User: The target is a TetR/AcrR family transcriptional regulator from Pseudomonadota.

Target sequence: MSSSTKPADSSPQSALSRTAARAQKQAQKKASRPARAQLTPQDWIDAAMELLVQKSIDAVNVDALAKRLGITRGSFYWHFTDREDLLARLLESWRDASTHQVIVRFERQGATPKELIAELLSLPQRGQSAKRAASIELAIRAWARRDELAYQAVAAVDAHRLSYIAQCFVALQFSLHEAQARAFMLYSYILAESNVGANLPESVRAERRSAVERILLAPPVA

Starting minibinder: MEEEEFIELVREFGSPQAFSFFRYIKKYKNPEQIVQSNYLFAEVLEPEKKKEFLEKLKEIVEKSEK

Reply: All structures and binding outcomes here are computed predictions, not measurements.

User: With the starting binder as the template, predict how Tyr28Asn/Leu40Ile affects complex formation.

Reply: Complex formation is predicted to be disfavoured. The binder's Tyr28 lies against target Val170 and Ala171, whereas Asn28 offers only a hydrogen bond to the Ala171 backbone. Ile40 loses leucine's contact with target Gln180 and its backbone hydrogen bond to Ser163. Either edit could be responsible, and neither is kept.

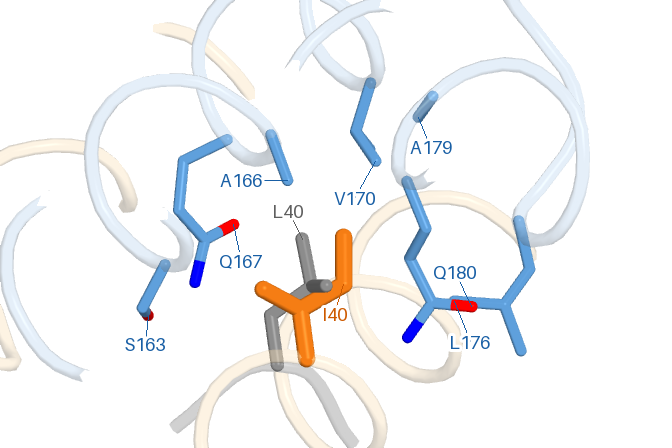
Leu40Ile, with the old side chain gray, the new one orange, and target residues including Ser163, Val170 and Gln180 blue. Dashes in these pictures mark polar contacts in a single prediction; the text follows the consensus of the predictions, so the two can differ.

User: Can you tell me whether Arg23Leu/Leu40Val damages the interface?

Reply: No, binding is predicted to hold about level, so the template stays. The smaller Val40 no longer reaches target Val170, Leu176 or Gln180. However, Leu23 rests on target Glu107, which arginine only grazed, and in a shifted pose binder Phe19 meets target His100, Ile103 and Val104. These gains may offset the losses.

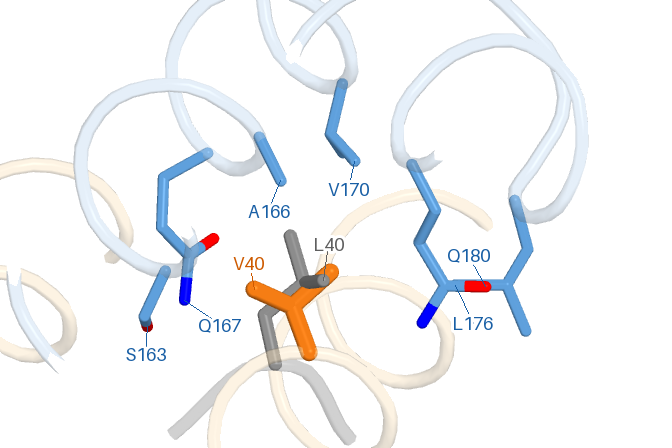
Leu40Val among target Ser163, Ala166, Gln167, Val170, Leu176 and Gln180.

User: Claim: the Phe21Pro/Tyr28Asp variant and the template bind about equally. True or false?

Reply: False; the variant is predicted to bind worse. The binder's second helix loses aromatic packing against target Ser163, Gln167, Val170 and Ala171: Pro21 merely brushes Gln167, and Asp28 finds no lasting partner. Proline may also strain the helix.

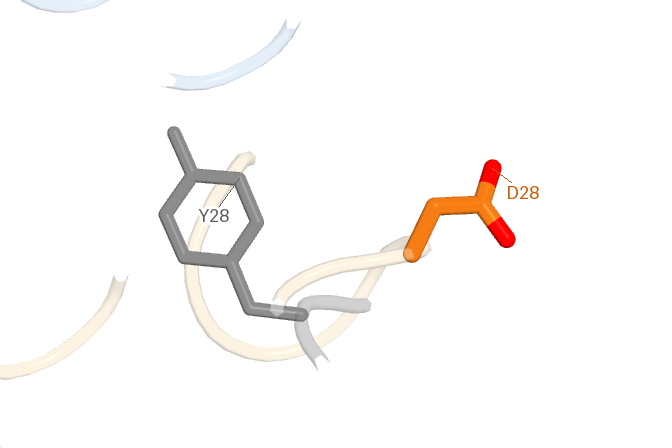
Tyr28Asp, with the old binder laid onto the new pose and no target residue near enough to draw.

User: Would Phe21Ala/Phe41Thr be preferred over the template for engaging the target?

Reply: No, the template is predicted to bind far better. Its Phe21 sits against target Ser163 and Gln167, which its Phe41 touches lightly. The variant cannot be placed reliably, so its contacts offer no explanation, though removing both rings could undermine the interface or the binder's own core.

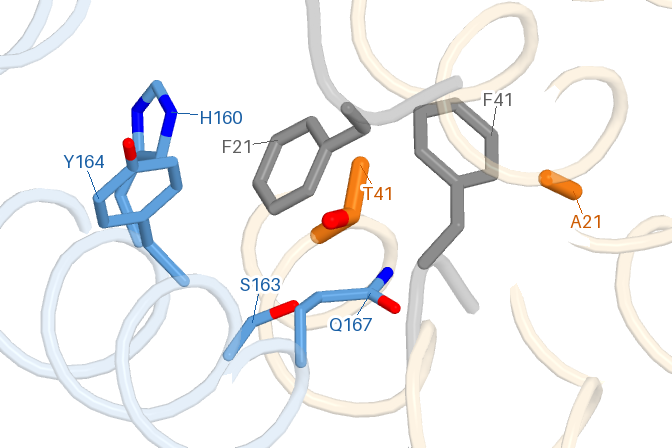
Phe21Ala/Phe41Thr laid onto the template's pose, near target His160, Ser163, Tyr164 and Gln167.

User: Predict the effect of Lys29Met/Leu40Val on complex formation.

Reply: Complex formation is predicted to be strongly favoured, and this variant becomes the template. Lys29, in a binder loop, has no stable contact, but Met29 lays its flexible, nonpolar chain on target Gln167, Val170 and Ala171. Val40 again covers less than leucine. As the pose shifts, binder Tyr28 leaves target Val170 and Ala171, binder Phe21 reaches target Ile103, and binder Ser20 hydrogen-bonds to target Glu107. Since Leu40Val brought no gain alongside Arg23Leu, methionine seems the likelier cause, though it is never tested alone.

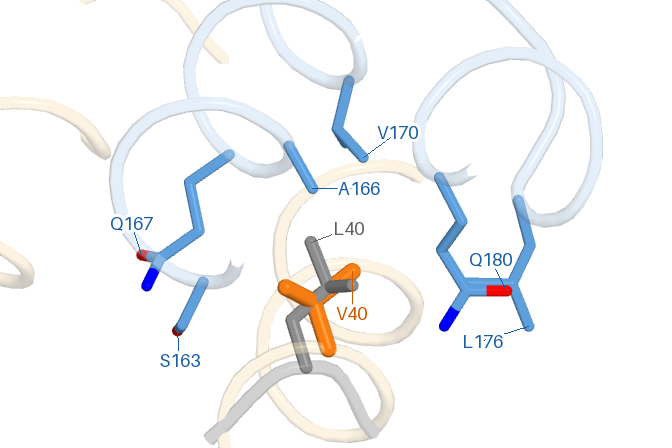
Leu40Val beside target Ser163, Ala166, Gln167 and Val170.

User: Does Phe21Leu/Phe41Tyr damage the interface?

Reply: Yes, predicted binding suffers greatly. Leu21 keeps target Ile103 and Tyr164 but loses Gln167, and target Glu107 loses its hydrogen bonds to binder positions 20 and 21. Tyr41, like phenylalanine, hardly meets the target. Leucine may fill the site less well than a flat ring, or the added hydroxyl may disturb the binder's packing.

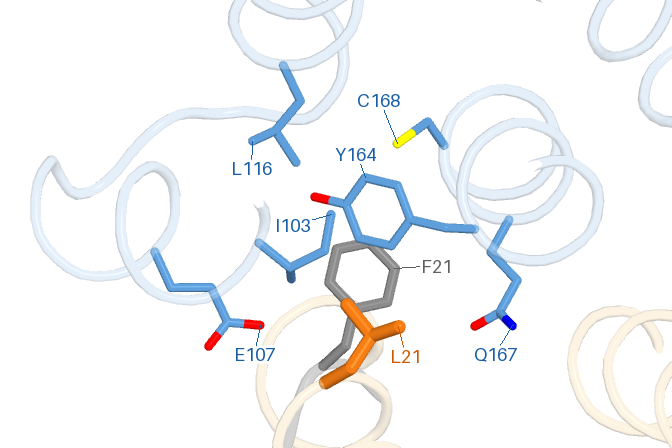
Phe21Leu with target Ile103, Glu107, Tyr164 and Gln167.

User: True or false: Phe21Tyr/Ile25Trp binds about as well as the template.

Reply: False; it is predicted to bind far worse, with no dependable pose. In the template, Phe21 nestles against target Ile103, Tyr164 and Gln167, and Ile25 against target Pro113 and Gln167. Enlarging two neighbours on one helix face plausibly overcrowds the site.

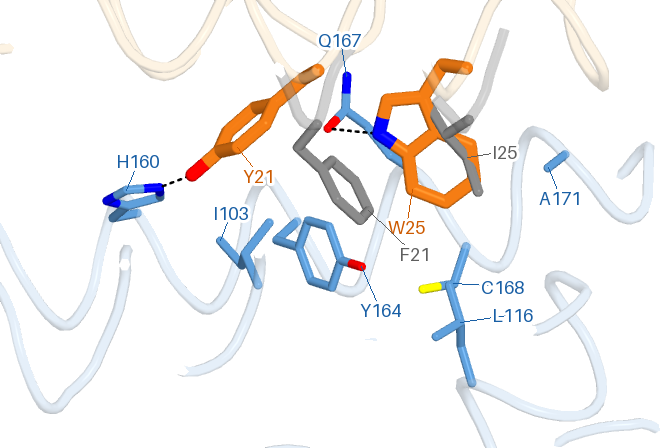
Phe21Tyr/Ile25Trp near target Ile103, Leu116, Tyr164, Gln167 and Cys168.

User: Would Gln36Leu/Val40Asn be preferred over the template?

Reply: No; neither is predicted to bind better, and the template stays. Binder position 36 skims the target with either side chain. Asn40 trades valine's packing for hydrogen bonds to target Ser163 and Gln180, suggesting that a polar residue is tolerated here when it finds partners.

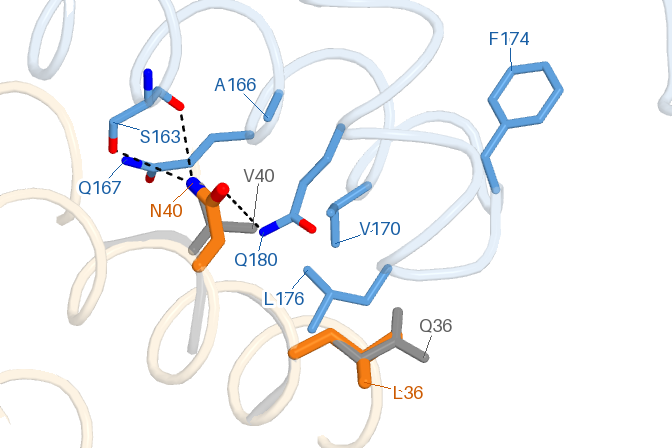
Gln36Leu/Val40Asn with target Ser163, Val170, Phe174, Leu176 and Gln180.

User: What should Ser37Tyr/Val44Leu do to complex formation?

Reply: It is predicted to be strongly disfavoured. The template's Ser37 hydrogen-bonds to target Gln167, and its Val44 rests on target Ala159 and His160. Bulkier residues may not fit along this third helix, but the variant's placement is too uncertain to confirm that.

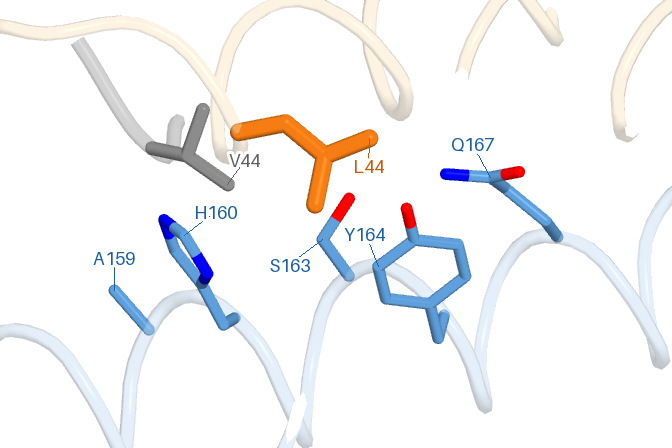
Val44Leu near target Ala159, His160 and Ser163.

User: Would you be able to tell me whether Tyr24Glu/Gln33Lys harms the interface?

Reply: No, it is predicted to benefit binding, and it becomes the template. Glu24 gives up tyrosine's contacts with target Glu107, Gly110 and Ala111 and lies against Phe106. Lys33 still touches target Val170, adds Gln173, and hydrogen-bonds to the backbone of Phe174 instead of Val170. Elsewhere, hydrogen bonds form from binder Gln17 to target Thr99 and from the binder's Ala18 backbone to target Tyr164. Lysine's longer reach may help, but neither edit can be credited alone.

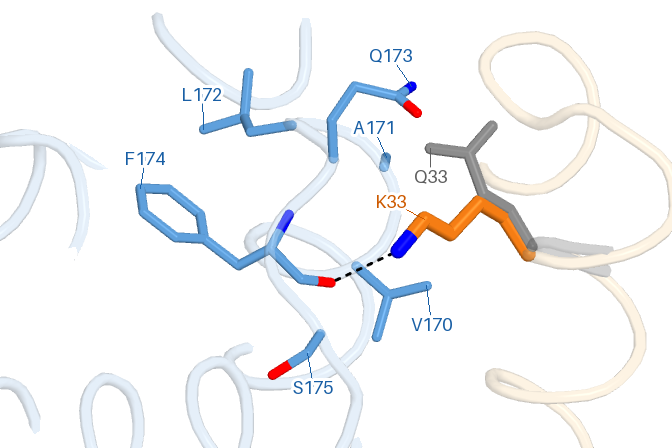
Gln33Lys beside target Val170, Gln173 and Phe174.

User: Claim: Ala18Pro/Ser20Lys and the template bind about equally. Is that true?

Reply: False; computed binding is far worse. Pro18 loses the backbone hydrogen bond to target Tyr164. Lys20 touches target Glu107 but, despite their opposite charges, forms no salt bridge to replace serine's hydrogen bond. Binder Gln17 also lets go of target Thr99 and Ile103, suggesting that this end of the helix is unseated.

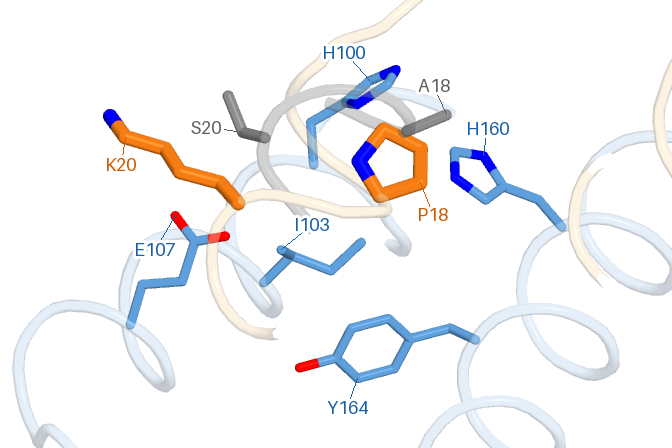
Ala18Pro/Ser20Lys with target His100, Ile103, Glu107 and Tyr164.

User: Would Gln17Arg/Ala18Pro be the better choice for engaging the target?

Reply: No, the template is expected to bind far better. Arg17 gains a salt bridge with target Asp96 in place of contacts with Thr99 and Ile103, while Pro18 meets target His100 instead of bonding to Tyr164. Both Pro18 variants fare badly, which casts suspicion on proline without isolating it.

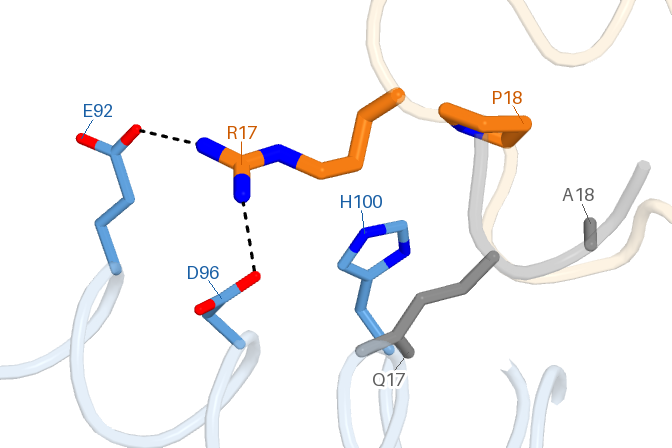
Gln17Arg/Ala18Pro, with the old binder laid onto the new pose, near target Glu92, Asp96 and His100.

User: Predict the outcome of Pro16Gln/Ile25Asn for complex formation.

Reply: It is predicted to be heavily disfavoured, and no reliable pose emerges. Binder Pro16 has no consistent target contact, but Ile25 now sits among target Phe106, Pro113, Gln167, Cys168 and Ala171. Burying a polar amide in that largely hydrophobic pocket is probably costly, although replacing the proline could also matter.

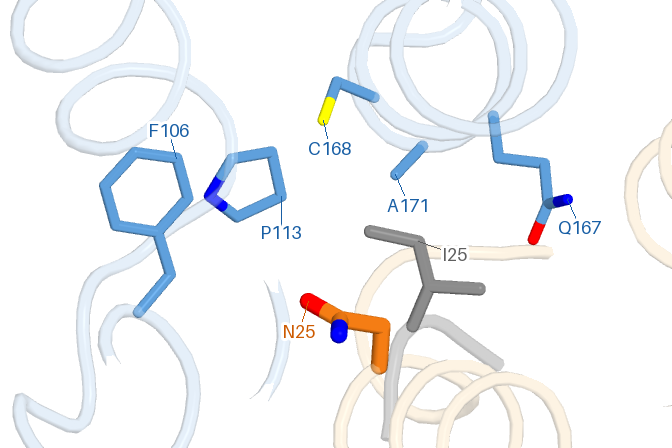
Ile25Asn among target Phe106, Pro113, Gln167, Cys168 and Ala171.

User: Is Ile25Leu/Gln36Asp damaging to the interface?

Reply: Yes, modelled binding suffers greatly. Leu25 retains only target Gln167 from that pocket, and Asp36 loses glutamine's faint contacts. The pose shifts, breaking the hydrogen bonds to target Thr99 and Tyr164. Leucine matches isoleucine in size, so branching may matter, though the new charge could contribute.

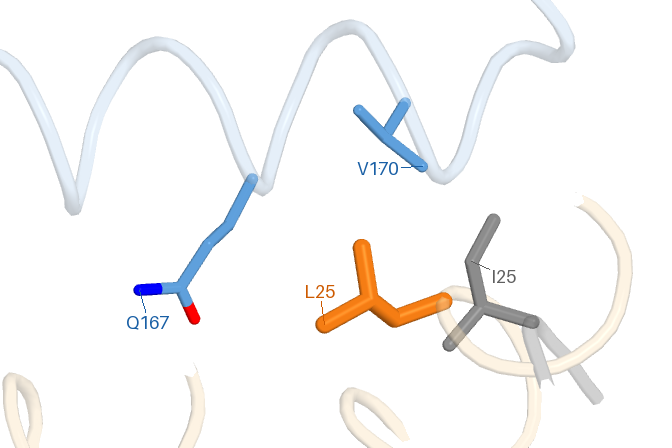
Ile25Leu, with the old binder laid onto the new pose, near target Gln167 and Val170.

User: True or false: Ile25Val/Lys33Ile and the template bind about equally.

Reply: False; the variant is predicted to bind worse. Val25, one carbon smaller, keeps target Phe106 and Gln167 but loses Pro113, Cys168 and Ala171. Ile33 holds target Val170 without reaching Gln173 or Phe174, and binder Ser37 loses its hydrogen bond to target Gln167. Both replacements may simply be too short.

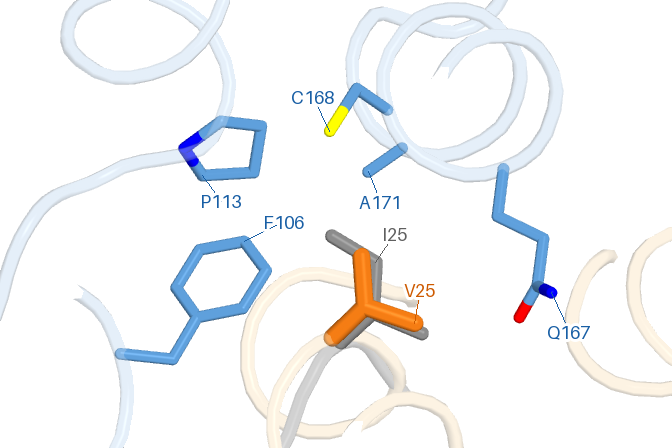
Ile25Val with target Phe106, Pro113, Gln167, Cys168 and Ala171.

User: Which design is best overall, and what does this target want?

Reply: The best carries Tyr24Glu/Lys29Met/Gln33Lys/Leu40Val. It is predicted to bind far better than the start, with a confidently modelled interface.

Its sequence: MEEEEFIELVREFGSPQAFSFFREIKKYMNPEKIVQSNYVFAEVLEPEKKKEFLEKLKEIVEKSEK

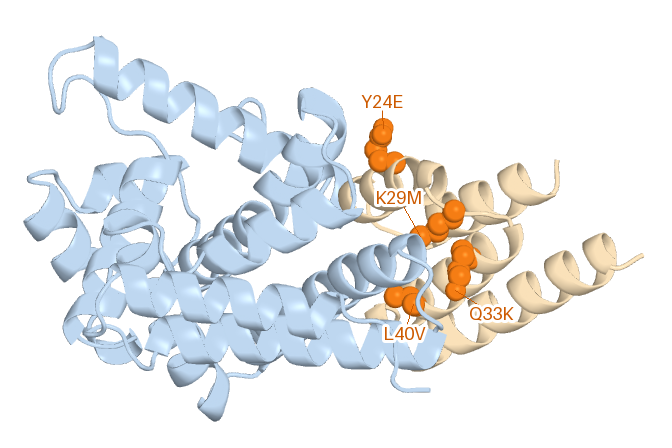
The final complex, with the target pale blue, the binder pale orange, and side chains that differ from the start as orange spheres.

The predictions favour a closely fitted hydrophobic centre on the binder: phenylalanine at 21 against target Val102, Ile103, Phe106 and Tyr164, isoleucine at 25 against target Phe106, Pro113 and Cys168, and methionine at 29 over target Val170 and Ala171. Around it, they favour hydrogen bonds from binder Gln17, the Ala18 backbone, Ser20, Tyr28, Lys33 and Ser37 to target Thr99, Tyr164, Glu107, the Ala111 backbone, the Phe174 backbone and Gln167, respectively. Compact valines suit binder positions 40 and 44, and 40 also appears to accept asparagine.

Because every edit came paired, the cautions are inferences. The predictions argue against replacing the binder's Phe21 or Ile25, even conservatively, putting proline at 18, swapping Tyr28 for a small polar residue, or adding bulk at 37 and 44 together.